# Side-chain changes in a minibinder against Immunity protein 53

A tryptophan on a β-strand is the most distinctive residue of this site on Immunity protein 53 from Actinomycetes. Around it lie other hydrophobic side chains and a mix of polar and charged ones. Every structure and binding effect described here is computed, not measured.

Target sequence: MHDEYDELAPDVWTWLQAWYVTQCDGEWEHEFGVKIETVDNPGWSVDIDIAHTGLAGKPYGRQQVHRSQHDWVITWEENSHFHAACGPLNLGEALHTFRQWAEMHAPHTKNGRP

Starting minibinder, 65 residues: SEKEIARILIEAYNKGELPLDKREDIKEIKALAKRVLAEADEKEMEFYRGLKNFIVDLEAILKKQ

Modelled complex:
Amino acid sequence: MHDEYDELAPDVWTWLQAWYVTQCDGEWEHEFGVKIETVDNPGWSVDIDIAHTGLAGKPYGRQQVHRSQHDWVITWEENSHFHAACGPLNLGEALHTFRQWAEMHAPHTKNGRP
Amino acid sequence: SEKEIARILIEAYNKGELPLDKREDIKEIKALAKRVLAEADEKEMEFYRGLKNFIVDLEAILKKQ
């Protein structure tokens, strides 16, 4: 029971896939999207195009969490892109930060109650 | 010292006064910042945060070039 996720509260990876699907309109995913890559810090870089999403125009201040040399996350928005950079074990945390921002500004309007 | 140079570079960068238009200059500044990071005392958390932030920005600039 504890190992099964309700679709209302999935892990961040399941959430990201669902979020991605909701952005797909036949055009967005061909030109925009999500990029996740390794960097030589070491760590990860995340770049998410939000220009034609519900996050367009929403404020996001640069945030920095620093716990140790290899345990850190920096997130910011620039030119309608959400960016994260993080330590080698912080990718999930970086994506969770994006999830929190997206959920904060989500109208929660998928054919449910208005 | 390289640490003091890094502080000067970070300050200039934060003020928008650091020219970062030549790739080789950016690479050299990044290398210096990484060397300083490797020797950083974790008790200086604010400097350490600033250095990580600076390195992240330099890498982002290099990726755009």
């Amino acid at each position: 029971m504890h190992d099964e996720y309700d679709e209302l509260a999935p892990d961040v990876w399941t959430w990201l896939q669902a979020w991605y699907v909701t952005q797909c309109d036949g055009e967005w995913e061909h030109e925009f999207g999500v990029k996740i890559e390794t960097v030589d810090n070491p760590g990860w870089s995340v770049d998410i195009d939000i220009a034609h999403t519900g996050l367009a125009g929403k404020p996001y201040g640069r945030q920095q969490v620093h716990r140790s040399q290899h345990d850190w996350v920096i997130t910011w928005e620039e030119n309608s892109h959400f960016h994260a950079a993080c330590g080698p074990l912080n990718l999930g945390e970086a994506l969770h930060t994006f999830r929190q921002w997206a959920e904060m500004h989500a109208p929660h309007t998928k054919n449910g109650r208005p | 010292s390289e640490k003091e140079i890094a502080r000067i570079l970070i300050e200039a960068y934060n003020k928008g006064e650091l020219p970062l238009d030549k790739r080789e200059d950016i690479k050299e500044i990044k290398a210096l910042a990484k060397r300083v990071l490797a020797e950083a005392d974790e008790k200086e958390m604010e400097f350490y945060r600033g250095l990580k932030n600076f390195i992240v920005d330099l890498e982002a600039i290099l990726k755009k070039q």

Each mutant is built on the best design so far, which I call the reference, and compared with it. Changes are always in the binder.

## 1. K52->S

In the K52->S variant, the predicted bond with the target is weaker than in the reference, here the starting design. Neither can be placed reliably on the target, so contacts can't explain the cost of shortening this helix 3 side chain. K52 stays.

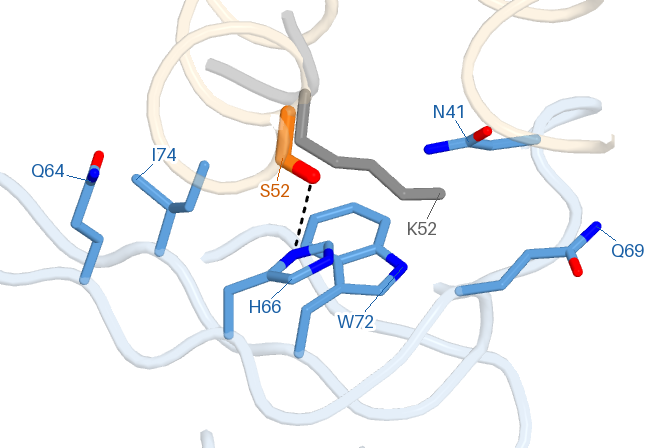
K52->S near target N41, W72 and I74, with the old side chain gray, the new one orange and target residues blue. Here and below, any dashes link polar atoms that lie close in one sampled model; some don't hold up in repeat predictions, and the text doesn't count them.

## 2. E59->N

The binder bearing E59->N is predicted to stick about as well as the reference. This removes a negative charge from helix 3, but neither model has a trustworthy pose to interpret. The change is not kept.

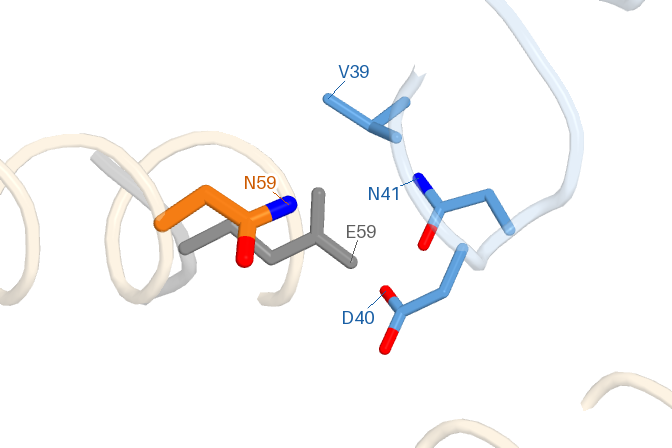
E59->N with target V39, D40 and N41.

## 3. D57->Y

Variant D57->Y behaves in the model as a compromised binder. A small acid on helix 3 becomes a large aromatic. With both placements uncertain, I can't separate lost charge from added bulk. D57 stays.

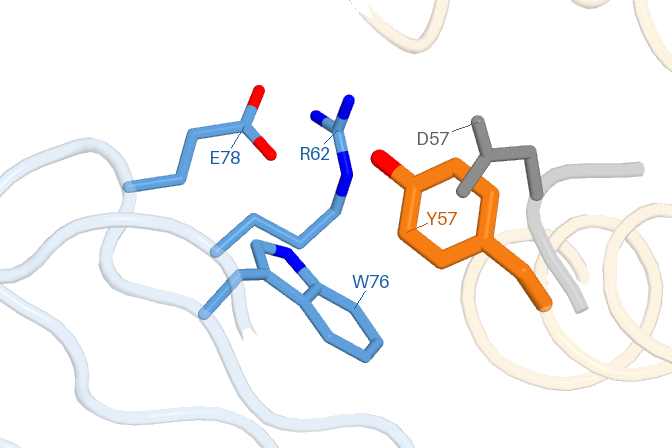
D57->Y with target R62, W76 and E78.

## 4. E59->Y

Here's my read on E59->Y: a predicted loss in affinity. Again there are no dependable contacts. Since asparagine is tolerated here, the ring's bulk seems a likelier cause than the missing charge. The start remains the reference.

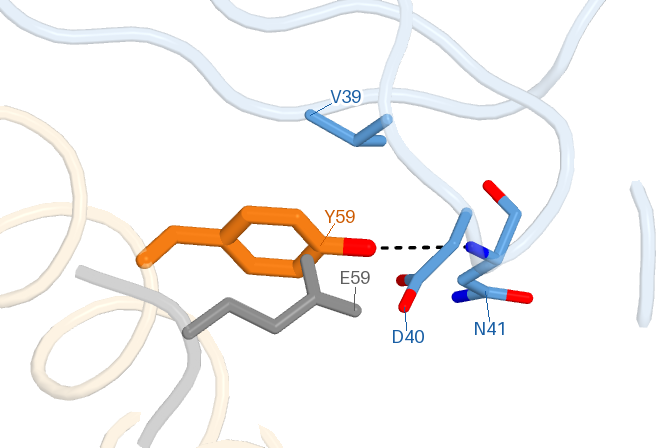
E59->Y beside target V39, D40 and N41.

## 5. N53->S

Set against the reference, N53->S is predicted to outperform it. The binder now takes a well-defined position, with S53 on helix 3 hydrogen bonding to target R62. Serine's short hydroxyl side chain may meet the arginine where a larger one fits poorly. This mutant becomes the reference.

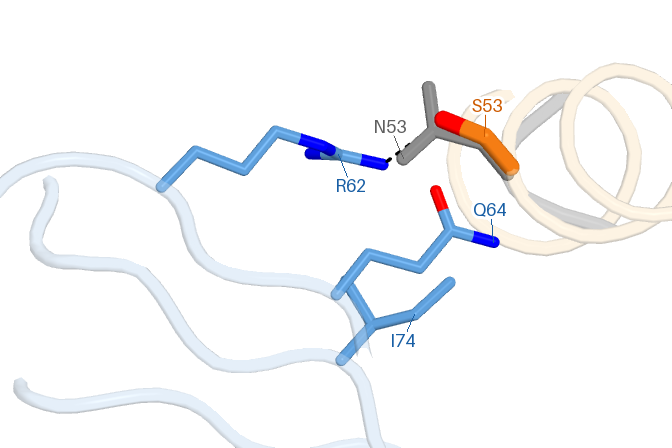
N53->S with target R62, Q64 and I74.

## 6. R49->A

With R49->A, computed binding is about as strong as in the reference. R49, on helix 3, lies against target Q64 and H66 and hydrogen bonds to the Q64 backbone. Alanine keeps only the H66 contact and a separate hydrogen bond from its own backbone to Q64, which apparently suffices. R49 stays.

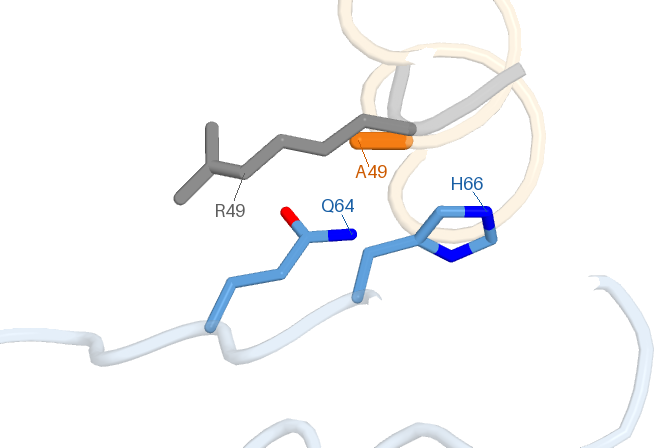
R49->A with target Q64 and H66.

## 7. K34->N

The binder bearing K34->N is expected to hold on about as well as the reference. K34, on helix 2, forms a salt bridge with target D40 and rests against N41, while asparagine only grazes N41. That bridge seems to add little on balance. The reference is unchanged.

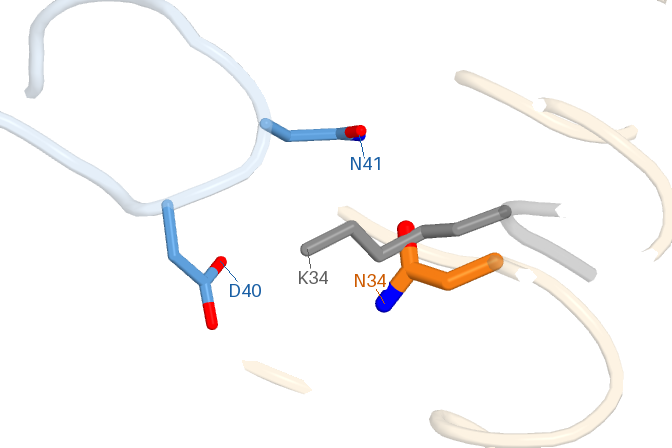
K34->N with target D40 and N41.

## 8. R49->D

Variant R49->D is modelled as a poorer binder. Where arginine contacts target Q64 and H66, aspartate leaves the binder without a convincing placement. Because alanine is tolerated, I suspect the new negative charge, or aspartate's low helix propensity, more than the loss of arginine. The change is dropped.

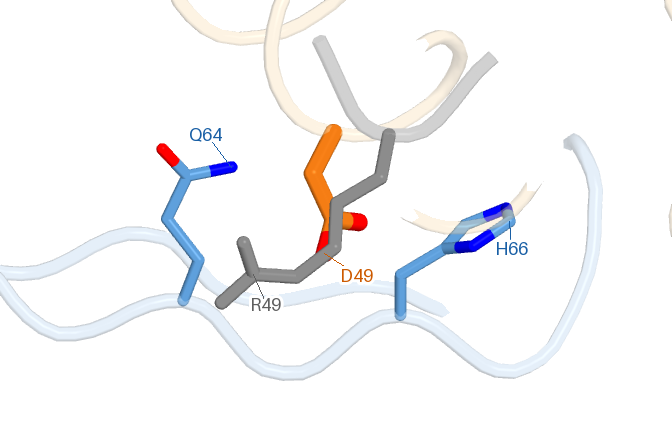
R49->D beside target Q64 and H66.

## 9. S53->L

My read on S53->L is a large predicted loss in affinity. Leucine's side chain cannot make serine's hydrogen bond to target R62, and the pose becomes uncertain. Together with asparagine's weaker showing, this suggests a spot suited to something small and polar. S53 stays.

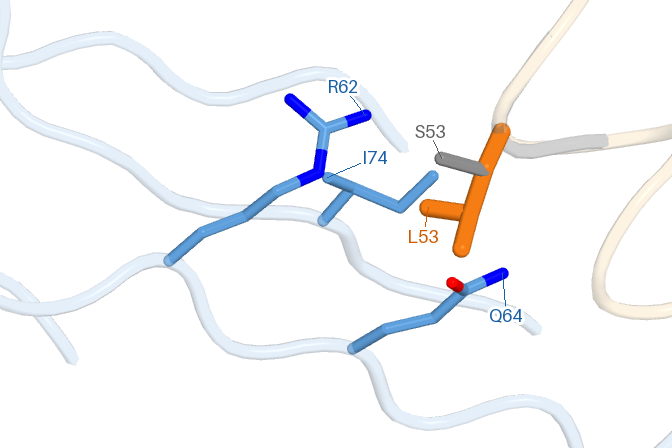
S53->L laid onto the reference pose, with target R62, Q64 and I74.

## 10. A38->I

A38->I is predicted to underperform the reference by a wide margin. A38, on helix 2, only brushes target Q69, yet the isoleucine mutant has no reliable pose. A β-branched side chain might crowd that target loop or disturb the binder's own helices. Alanine is retained.

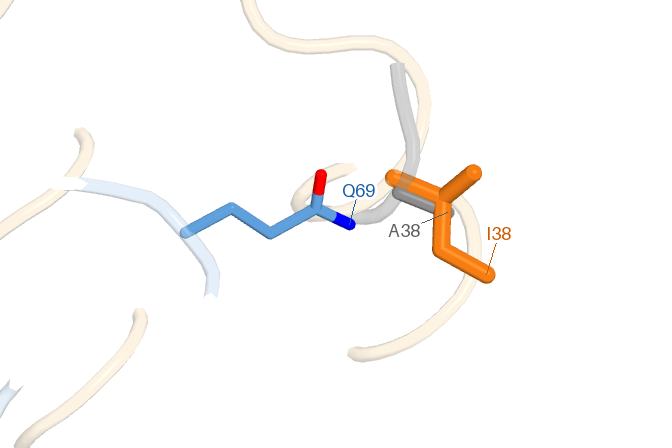
A38->I overlaid on the reference pose, with target Q69.

## 11. E42->S

In the E42->S variant, predicted binding is about as strong as in the reference. E42 sits in a binder loop and skims target R67, S68 and Q69. Serine makes no lasting contact, and the backbone hydrogen bond from binder L37 to target Q69 also goes. This edge appears to tolerate lost contacts, but the change is not kept.

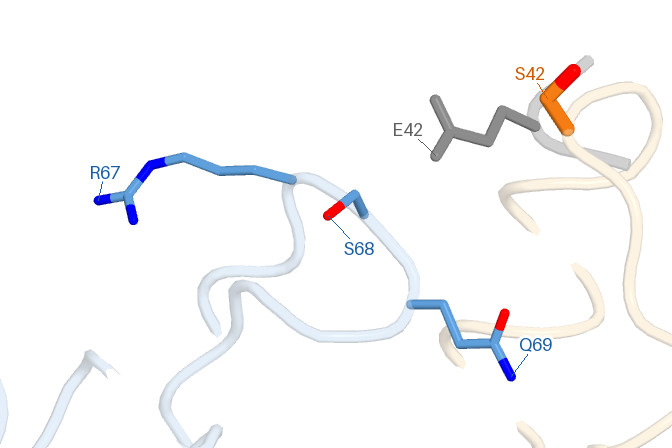
E42->S with target R67, S68 and Q69.

## 12. K63->R

The binder bearing K63->R sticks about as well as the reference in the model. K63, on helix 3, makes a salt bridge with target E37 and a hydrogen bond to S45. Arginine keeps only the bridge, suggesting that the hydrogen bond is dispensable. K63 stays.

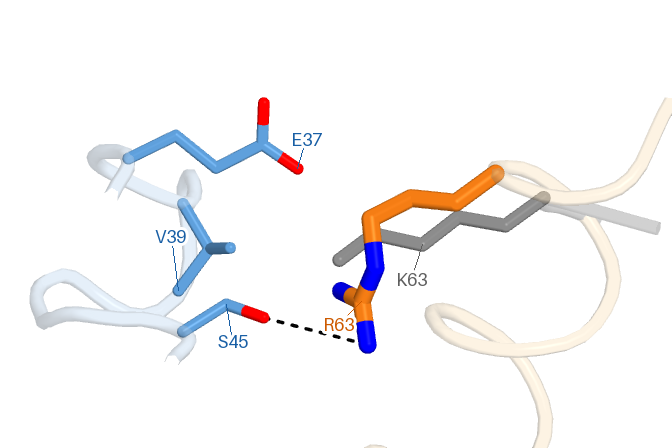
K63->R with target E37, V39 and S45.

## 13. D57->T

Variant D57->T is predicted to be a severely compromised binder. D57 forms a salt bridge with target R62, and with threonine the binder no longer docks convincingly. Both neutral replacements, tyrosine and threonine, fare worse, so the charge probably matters. D57 is retained.

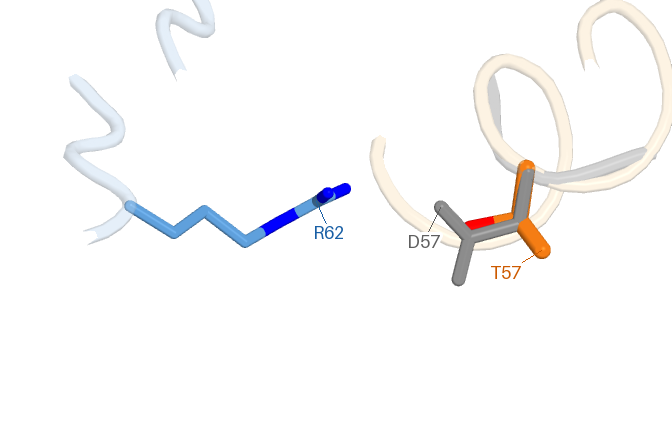
D57->T laid onto the reference pose, with target R62.

## 14. Y48->Q

Here's my read on Y48->Q: a large gain in predicted affinity. The tyrosine, on helix 3, hardly meets target H66, whereas glutamine both lies against it and hydrogen bonds to it. A flexible amide that can donate or accept a hydrogen bond plausibly suits the histidine better than a rigid ring does. The new reference carries Y48->Q + N53->S.

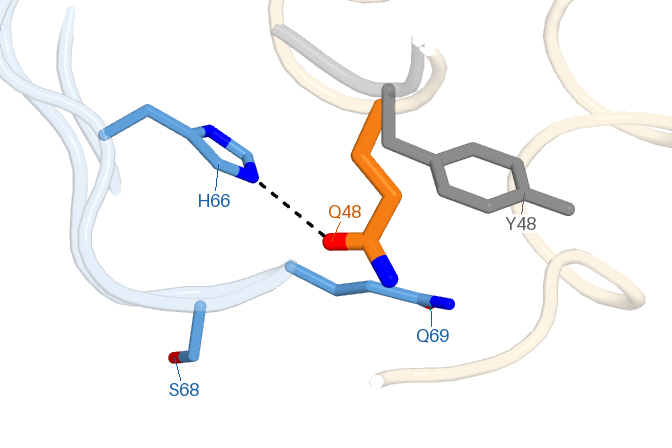
Y48->Q with target H66, S68 and Q69.

## 15. K52->Q

Against the reference, K52->Q comes out ahead in the predictions. Lysine and glutamine both rest on target W72, but glutamine adds a hydrogen bond to target N41. The position seems to reward enough length to cover the tryptophan, which could also explain the earlier loss with serine. K52->Q is carried forward.

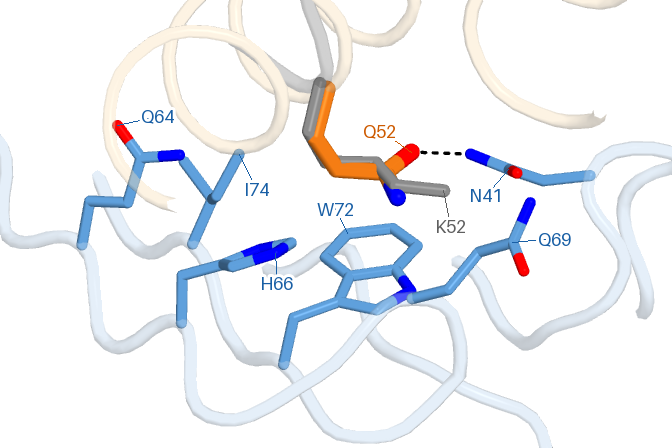
K52->Q with target N41, W72 and I74.

## 16. R49->A

With R49->A on this newer reference, modelled binding is again about equally strong. As before, alanine gives up the packing against target Q64 and the bond to its backbone, but keeps its own backbone hydrogen bond and the H66 contact. The arginine side chain still looks optional, though it stays.

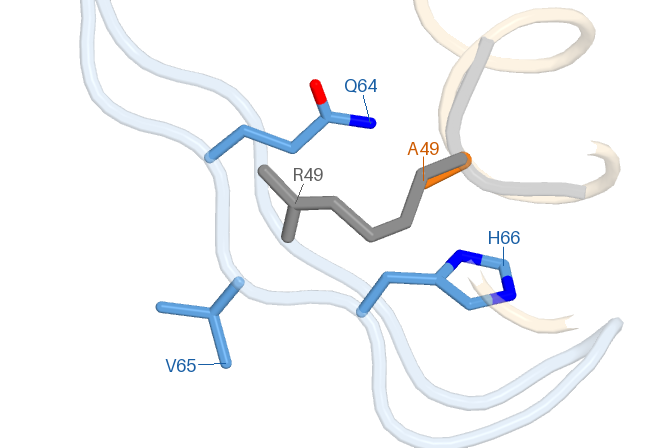
R49->A with target Q64, V65 and H66.

## 17. V56->L

The binder bearing V56->L is predicted to stick far worse than the reference. V56, on helix 3, nestles among target W72, I74, W76 and A85. Leucine keeps only A85 of these and touches V39 instead.

Elsewhere, binder Q52 gains backbone-mediated hydrogen bonds with target N41 and Q69, and binder I55 meets N41. However, binder D57 and K64 lose their salt bridges to target R62 and E78, and binder K63 loses its bond to target S45. I infer that leucine is too long for valine's seat and shifts the helix. V56 stays.

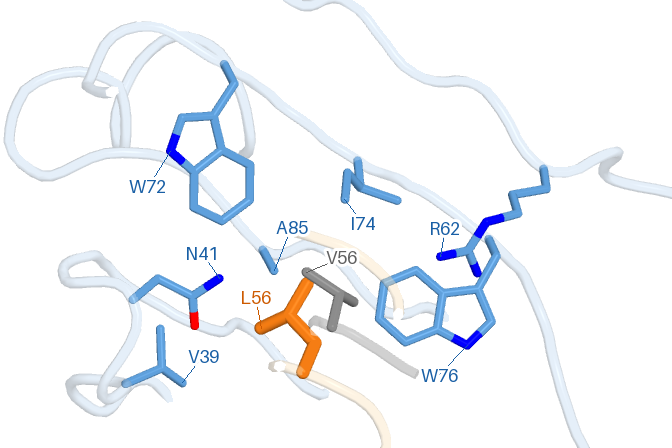
V56->L with target V39, W72, I74, W76 and A85.

## What this target wants from a binder

The best design is Y48->Q + K52->Q + N53->S. It is predicted to bind far better than the start, with a confidently modelled interface.

Final sequence: SEKEIARILIEAYNKGELPLDKREDIKEIKALAKRVLAEADEKEMEFQRGLQSFIVDLEAILKKQ

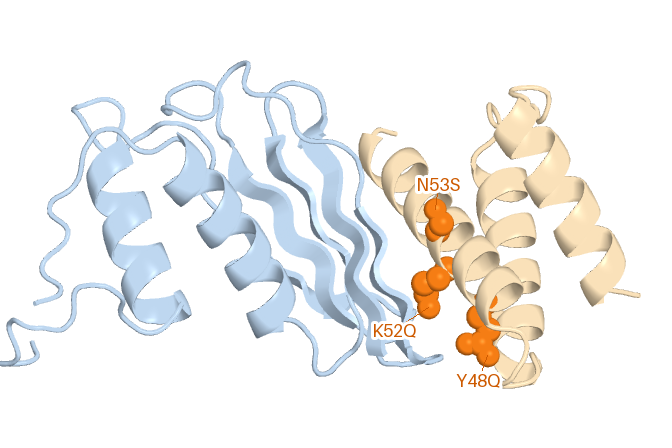
The whole final complex, with the target pale blue, the binder pale orange and the side chains from Y48->Q + K52->Q + N53->S as orange spheres.

The predictions favor an interface carried by helix 3, with a compact valine at binder position 56 on the target's W72, I74, W76 and A85 patch. Around it they favor glutamine at 48 for target H66, glutamine at 52 for target W72 and N41, and a small serine at 53 plus an acidic aspartate at 57 for target R62.

Farther out, binder K30 and K34 pair with target D40, binder K63 with target E37, and binder K64 with target E78, though K30 and K64 are untested. There is some latitude, since K34->N, E42->S, R49->A and K63->R each make little predicted difference, as does E59->N in the starting design.

The predictions argue against extra bulk at binder positions 38, 53, 56 and 59, a short serine at 52, aspartate at 49, and removing the charge at 57. Fit seems to matter more than hydrophobic size: at 56, even the modest step from valine to leucine carries a large predicted cost.